# Fitting a nanobody to a DUF4265 protein

The site considered here, on a DUF4265 domain-containing protein from Corynebacterium, mixes hydrophobic side chains with acidic and basic ones. That is a familiar chemical problem for a binder: covering nonpolar surface is generally favorable, but stripping water from the charges beside it has a cost.

The target sequence is: MGKQEKLRIPLDVPGVESEEVGVELLAEGYYLVATLPAVAQDCALGDVVRAHHVDEVLEFQEVAVAGGNKTLRVLVDAIAADHVRAQLETLGLHVEAPMSEMLTVNIAPDSPSHGLEILLDDLHAQGVIFRAL

The starting nanobody is: QVQLVESGGGLVQPGGSLRLSCAASGSISSFTTVGWYRQAPGEQRESVASMNSDGFTLYADSVKGRFTISRDNAKNTVALQMNSLKPEDTAVYYCHAKNFIGVLPIDYWGQGTQVTVSS

Folding the sequences together gives this model.
Amino acid sequence: MGKQEKLRIPLDVPGVESEEVGVELLAEGYYLVATLPAVAQDCALGDVVRAHHVDEVLEFQEVAVAGGNKTLRVLVDAIAADHVRAQLETLGLHVEAPMSEMLTVNIAPDSPSHGLEILLDDLHAQGVIFRAL
Amino acid sequence: QVQLVESGGGLVQPGGSLRLSCAASGSISSFTTVGWYRQAPGEQRESVASMNSDGFTLYADSVKGRFTISRDNAKNTVALQMNSLKPEDTAVYYCHAKNFIGVLPIDYWGQGTQVTVSS
Repeated sequence: MGKQEKLRIPLDVPGVESEEVGVELLAEGYYLVATLPAVAQDCALGDVVRAHHVDEVLEFQEVAVAGGNKTLRVLVDAIAADHVRAQLETLGLHVEAPMSEMLTVNIAPDSPSHGLEILLDDLHAQGVIFRAL
Repeated sequence: QVQLVESGGGLVQPGGSLRLSCAASGSISSFTTVGWYRQAPGEQRESVASMNSDGFTLYADSVKGRFTISRDNAKNTVALQMNSLKPEDTAVYYCHAKNFIGVLPIDYWGQGTQVTVSS
């Protein structure tokens, strides 16, 4: 396990200026994204990003090499969050819970897209998720 | 700016019933969910019932079959019918509403109403 740092990514969202995402140093100025971004759309888990320190803060610059993953955000009812997470994980998907009403899901290029679509449709029809985006 | 005001709490014997009501100052149909949380002394606040804008309801396992959430869009109220009450239902009950801005949640809370179940 490599050295973990936190990467600051600016957000264009009222009331929230930035988000911190876990990264691992690969080479001078290049970092591997090691956690799922909750809000930021700039990068995904497994991307190699360029970043530099400004006043001890590691600042995101750009994606240098895209890893091919995407991040899906599933907005859930808090009562059902554990249930929804368990079903997503049964499909073999990597899931994080950055807050009680959101699950983040890593979508790799070879992820089971048809099975996931069916599951999300079923969960929405049951009223346990609000949106996946 | 959104205000939620609970009423209907009180003292009741085990096996009894209470009906909580929540009046909202904003349009209740505009929220992603409305619902009820409760918090017992020394415990974390927990969601007990929710209803989404389409009318789907969800209940915590501990209250399924005993509690019923309902809403009246014309009166701009949400209610919780609590039947077969148990001492472990003793808590402060909070009216709750939630919206999202993008993926970020916004929560609105009432002041809470005490429910005490004791012989």

All structures and outcomes here are computed predictions, not measurements. Numbering runs sequentially along each chain, without an antibody scheme. Each design is made from the best so far, the parent, and compared with it.

## CDR3 and its neighbors

Compared with the starting nanobody, the binder carrying T33V/F100I/P105Y shows a predicted loss of affinity. Binder Val33 keeps threonine's contact with target Phe130. In CDR3, Ile100 still meets target Leu75 and Phe130 but loses Glu101, and Val103 leaves target Leu75. Binder Tyr105 trades target Met99 for Leu75 and hydrogen-bonds to the backbone of target Glu101, a residue that framework Tyr37 now also bonds to. The new bonds apparently do not cover the losses, though no single mutation can be blamed.

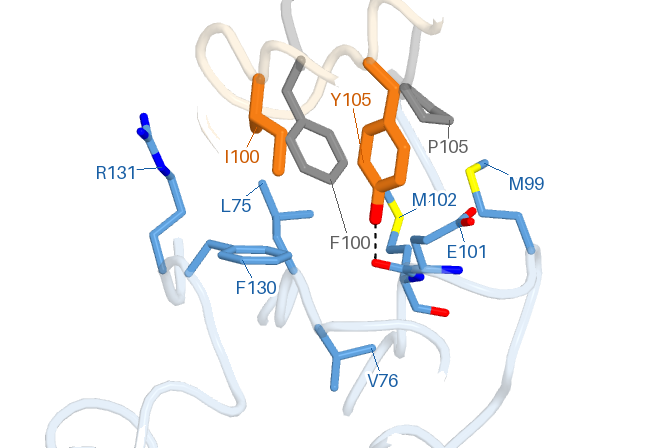
P105Y and F100I beside target Leu75, Met99, Glu101 and Phe130, with old side chains gray, new ones orange and target residues blue. Dashes in these pictures mark polar contacts in a single prediction; the text counts only contacts that most of the models share.

Carrying F100S, the binder is predicted to be severely impaired relative to the parent. Its Phe100 lies against target Leu75, Glu101 and Phe130, and with serine no reliable complex emerges. A small hydroxyl side chain presumably cannot replace the ring's broad nonpolar surface.

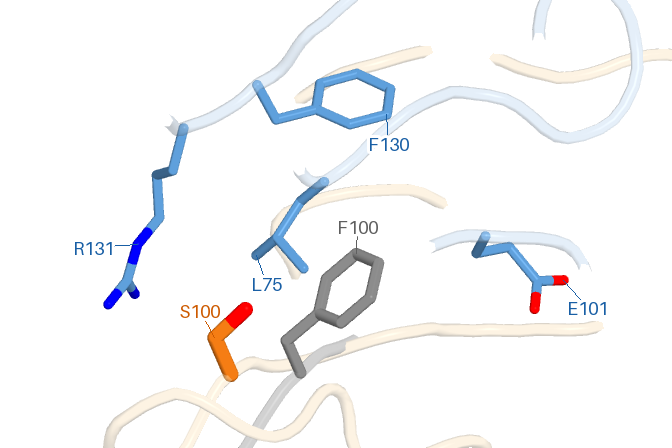
F100S with target Leu75, Glu101 and Phe130.

The P105R variant is expected to bind far worse. Binder Pro105 rests on target Met99 and Glu101. Arginine could in principle pair with that glutamate, yet the variant cannot be placed with confidence, perhaps because the loop depends on proline's compact, constrained shape.

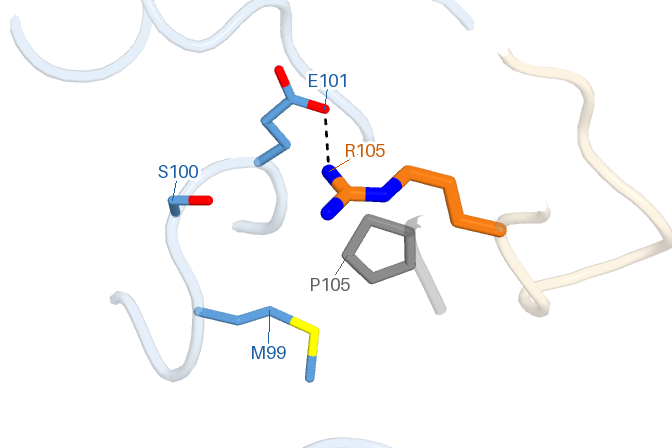
P105R with target Met99, Ser100 and Glu101.

Against the parent, N52Q/F56V/F100R shows a large computed loss of affinity. In the parent's CDR2, Asn52 grazes target Gly127 and Phe130, while Phe56 covers target Gln126 and Gly127. The variant has no dependable binding geometry. Replacing binder Phe100 with a charge is a plausible cause, but the CDR2 mutations may contribute.

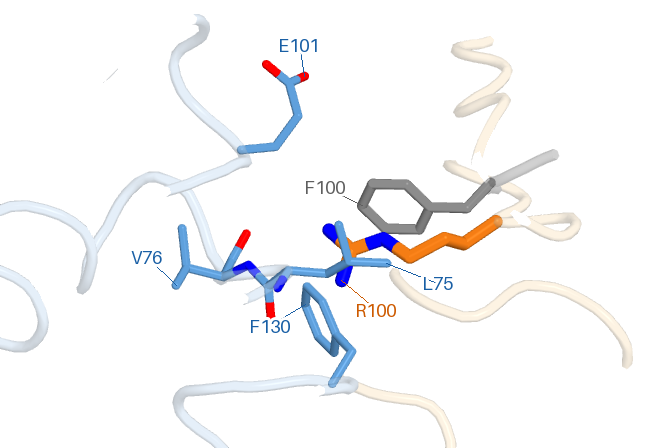
F100R, laid onto the parent's pose, with target Leu75, Glu101 and Phe130.

With D107N, the binder is improved in modelled binding. Asp107 in CDR3 holds a negative charge close to target Glu101, whereas the similarly sized, neutral asparagine only brushes it. The gain probably comes from relieving repulsion, and this design becomes the parent.

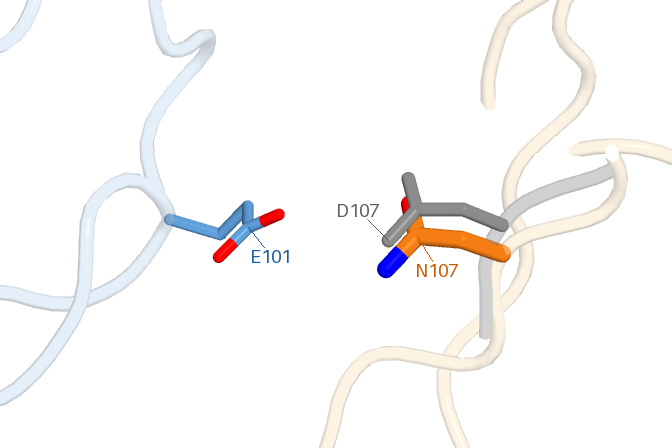
D107N beside target Glu101.

## Nonpolar contacts across the three loops

The T32L variant is predicted to bind far worse than this new parent. Threonine and leucine at this CDR1 position both contact target Phe130, so the contacts do not explain the drop.

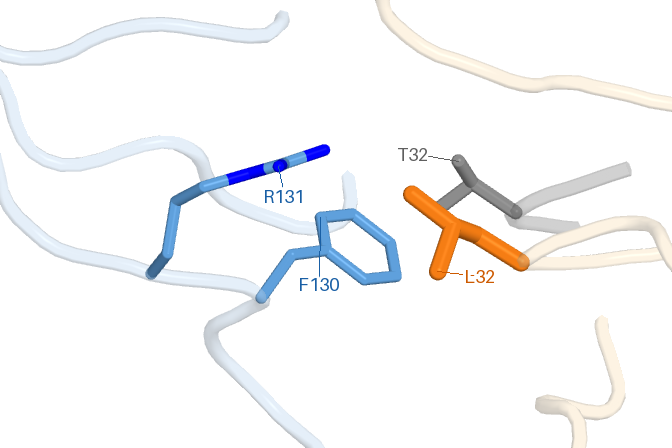
T32L with target Phe130 and Arg131.

Relative to the parent, the V103A binder shows a computed loss of affinity. Val103 in CDR3 nestles among target Val39, Arg73, Met102 and Leu133, of which alanine reaches only Arg73. Binder Leu104 also loses target Val39, although Asn107 gains a hydrogen bond to target Glu101. Alanine seems to leave this largely hydrophobic patch underfilled.

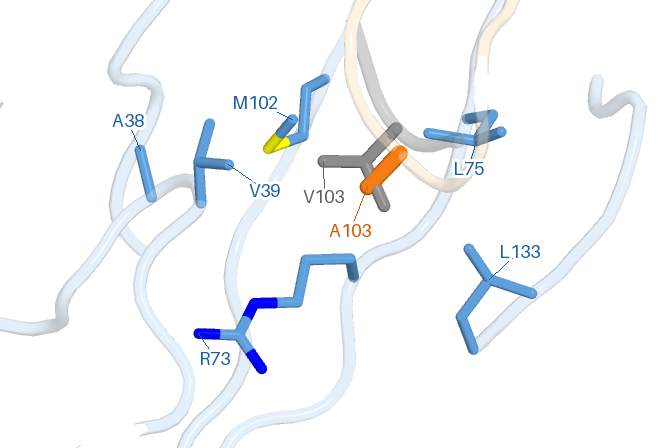
V103A among target Val39, Arg73, Met102 and Leu133.

Carrying L58D/G102S/P105N, the binder is greatly impaired in predicted binding, and its position on the target becomes uncertain. In the parent, CDR2 Leu58 lies on target Asp77, Ile79 and Val128, and CDR3 Gly102 skims target Leu75 and Arg131. Aspartate would bring a like charge toward target Asp77, and asparagine removes the proline ring beside target Met99. These possible costs cannot be separated from that of the serine.

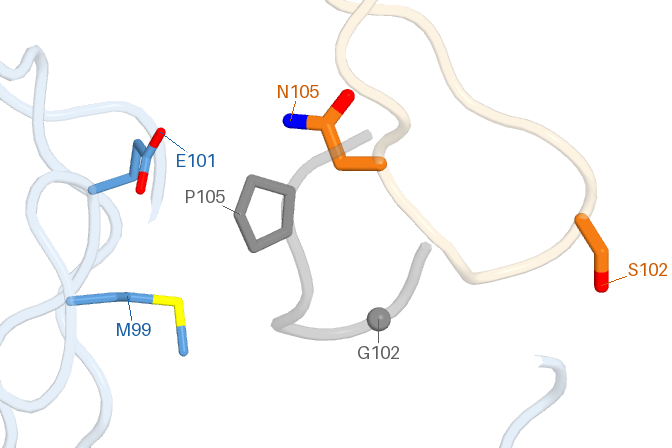
P105N and G102S, overlaid on the parent's pose, with target Met99 and Glu101.

The F100M variant is expected to bind much worse, and it yields no convincing complex. Methionine is large and hydrophobic, so those properties alone appear insufficient. The surface formed by target Leu75, Glu101 and Phe130 may prefer a flat, rigid aromatic ring.

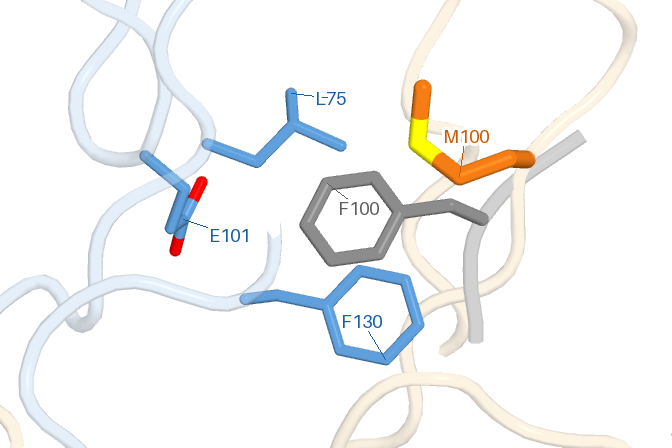
F100M with target Leu75, Glu101 and Phe130.

Compared with the parent, T32P/S50H/F100I shows a steep predicted fall in affinity. It alters binder Thr32 and Phe100, both neighbors of target Phe130, and replaces CDR2 Ser50, which hydrogen-bonds to target Asp77. Without a trustworthy model of the bound variant, the damage cannot be apportioned.

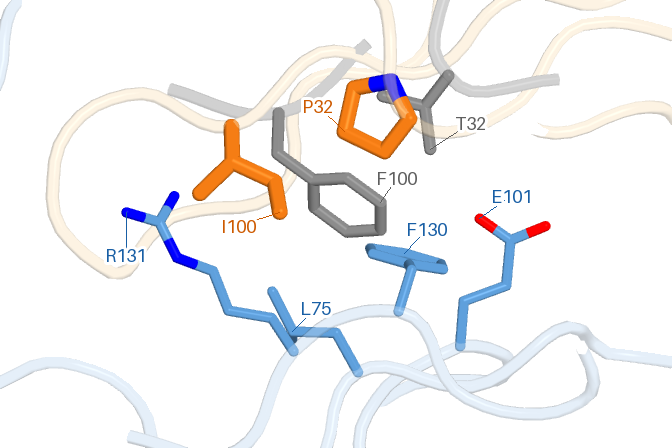
F100I and T32P with target Leu75, Glu101, Phe130 and Arg131.

With F56T/L58F/N107R, modelled binding is again heavily impaired. The parent has Phe56 on target Gly127, Leu58 on target Asp77, Ile79 and Val128, and Asn107 just reaching target Glu101. No clear binding mode remains. A ring at binder position 58 might crowd its neighbors, but that mutation is not isolated here.

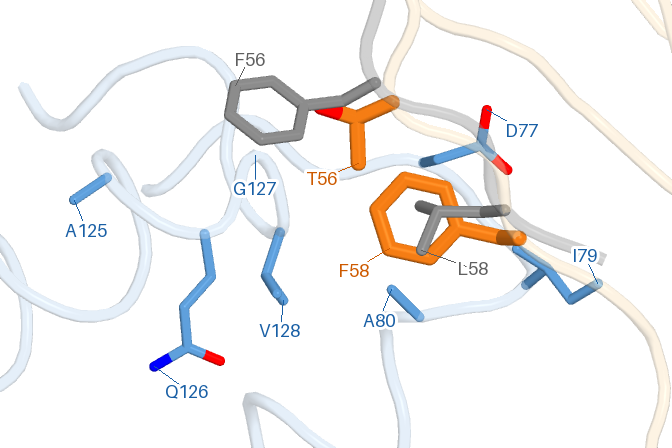
L58F and F56T with target Asp77, Ile79, Gly127 and Val128.

The L104V variant is predicted to bind about as well as the parent, which is retained. Leu104 in CDR3 touches target Val13, Val16 and Val39. The shorter valine gives up target Val16, while binder Asn107 gains a hydrogen bond to target Glu101. This position appears to tolerate a smaller aliphatic side chain.

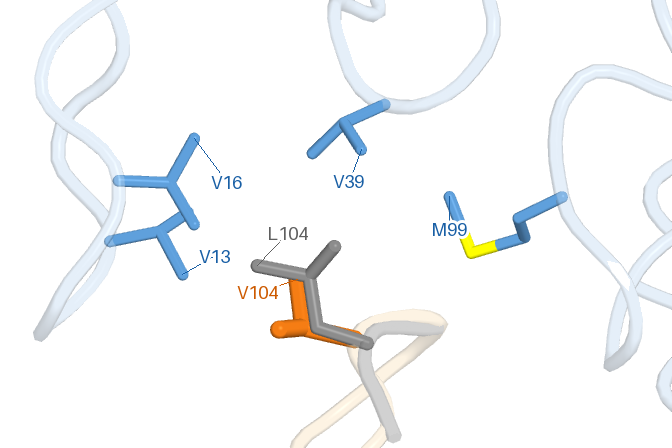
L104V with target Val13, Val16 and Val39.

Against the parent, the binder carrying T32L/T33S/F56I shows a computed gain in affinity and is carried forward. Binder Leu32 and Ser33 both stay on target Phe130, and Ile56 reaches target Gln126 as well as Gly127. Binder Lys98 shifts its packing from target Glu101 to Phe130, though it still forms a salt bridge with the glutamate. Because T32L alone is strongly unfavorable, its effect probably depends on its companions. The smaller Ser33 might make room, or Ile56 might compensate.

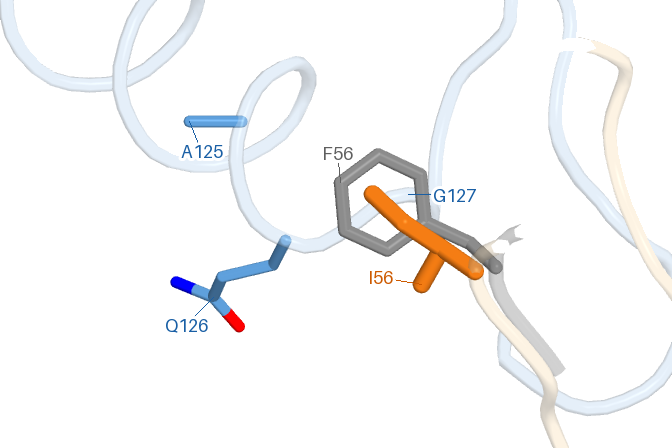
F56I with target Ala125, Gln126 and Gly127.

Carrying N52L/V103L/N107H, the binder is predicted to be greatly impaired, with no well-defined placement on the target. Binder Asn52 and Asn107 make only glancing contacts in the parent, whereas Val103 sits against target Val39, Arg73, Met102 and Leu133. Leucine may be too long there, although either accompanying mutation could be responsible.

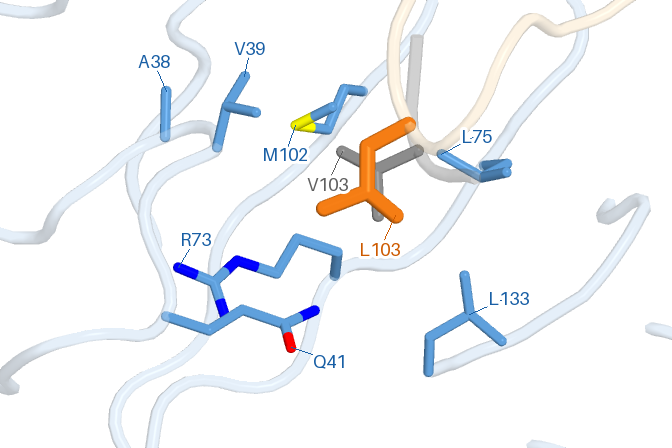
V103L among target Val39, Arg73, Met102 and Leu133.

## Target Phe130 and the acidic residues

The S50P variant is expected to bind far worse. Proline has no hydroxyl to hydrogen-bond with target Asp77 and only grazes that residue and target Phe130. Framework Ser47 also loses target Ile79, and binder Ile56 leaves target Gln126 and Gly127. These wider losses suggest a displacement of the CDR2 side of the interface.

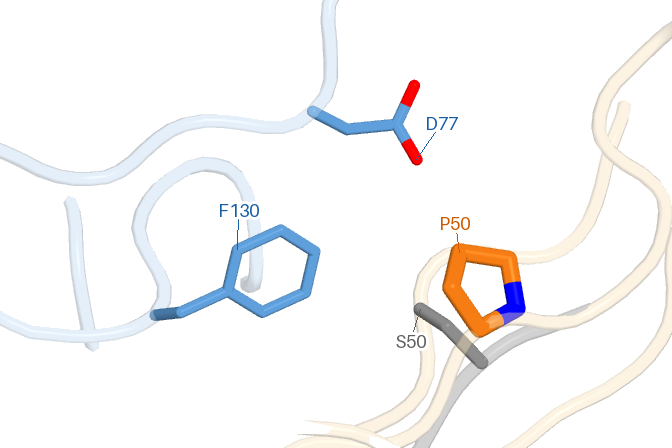
S50P with target Asp77 and Phe130, the parent binder laid onto the new pose.

Relative to the parent, S33K shows a large predicted loss of affinity. Binder Lys33 keeps the contact with target Phe130 and adds a salt bridge to target Asp77. However, binder Ser50 loses its hydrogen bond to that aspartate, and Leu58 comes away from target Asp77 and Ile79. The new ion pair seems to be worth less than the arrangement it disrupts.

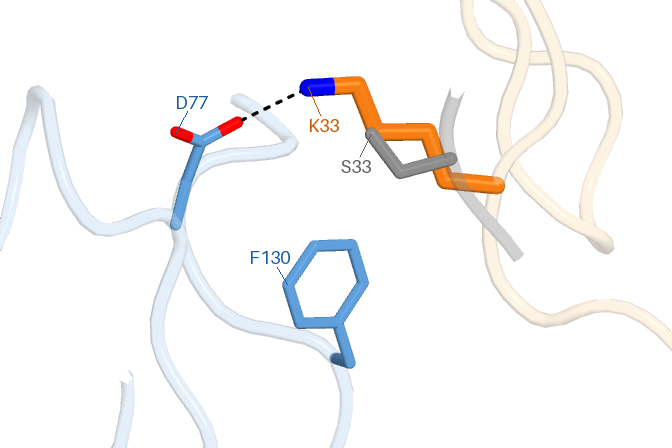
S33K with target Asp77 and Phe130.

With K98L, the binder is improved in computed binding, and the mutation is kept. Lys98 in CDR3 forms a salt bridge with target Glu101 and leans on target Phe130, while leucine packs against both without a charge. A partly buried lysine is costly to desolvate, so nonpolar packing may be the better bargain here.

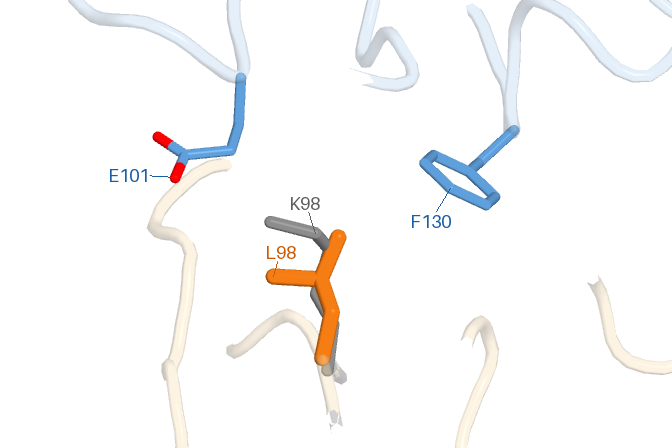
K98L with target Glu101 and Phe130.

## The whole interface

The best design carries T32L/T33S/F56I/K98L/D107N. It is predicted to bind far better than the starting nanobody, and its interface is modelled with confidence.

Its sequence is: QVQLVESGGGLVQPGGSLRLSCAASGSISSFLSVGWYRQAPGEQRESVASMNSDGITLYADSVKGRFTISRDNAKNTVALQMNSLKPEDTAVYYCHALNFIGVLPINYWGQGTQVTVSS

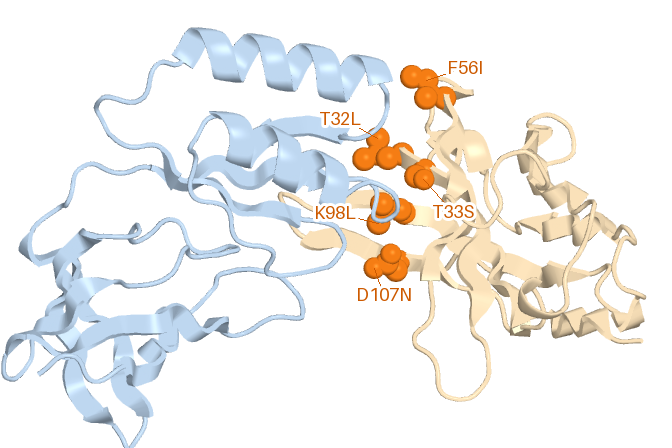
The final complex, with the target pale blue, the binder pale orange and the side chains of T32L/T33S/F56I/K98L/D107N as orange spheres.

The predictions favor a largely nonpolar CDR3 of a particular shape. Binder Phe100 supplies an aromatic ring against target Leu75 and Phe130, Val103 fills the patch around target Val39 and Met102, and Pro105 rests on target Met99. Binder position 104 accepts leucine or valine. Near target Glu101, the binder fares best with uncharged Leu98 and Asn107, the latter hydrogen-bonding to it in the final model.

In CDR2, they favor keeping Ser50 bonded to target Asp77 and Leu58 against target Ile79 and Val128, although the leucine is only varied alongside other positions. Binder Leu32 and Ser33 on target Phe130, with Ile56 on target Gln126 and Gly127, are supported only as a set. The changes to avoid in the binder are removing the ring at 100, shrinking 103 to alanine, an acid at 107, proline at 50, arginine at 105 and lysine at 33. On this surface, a nearby target carboxylate is not sufficient reason to add a positive charge.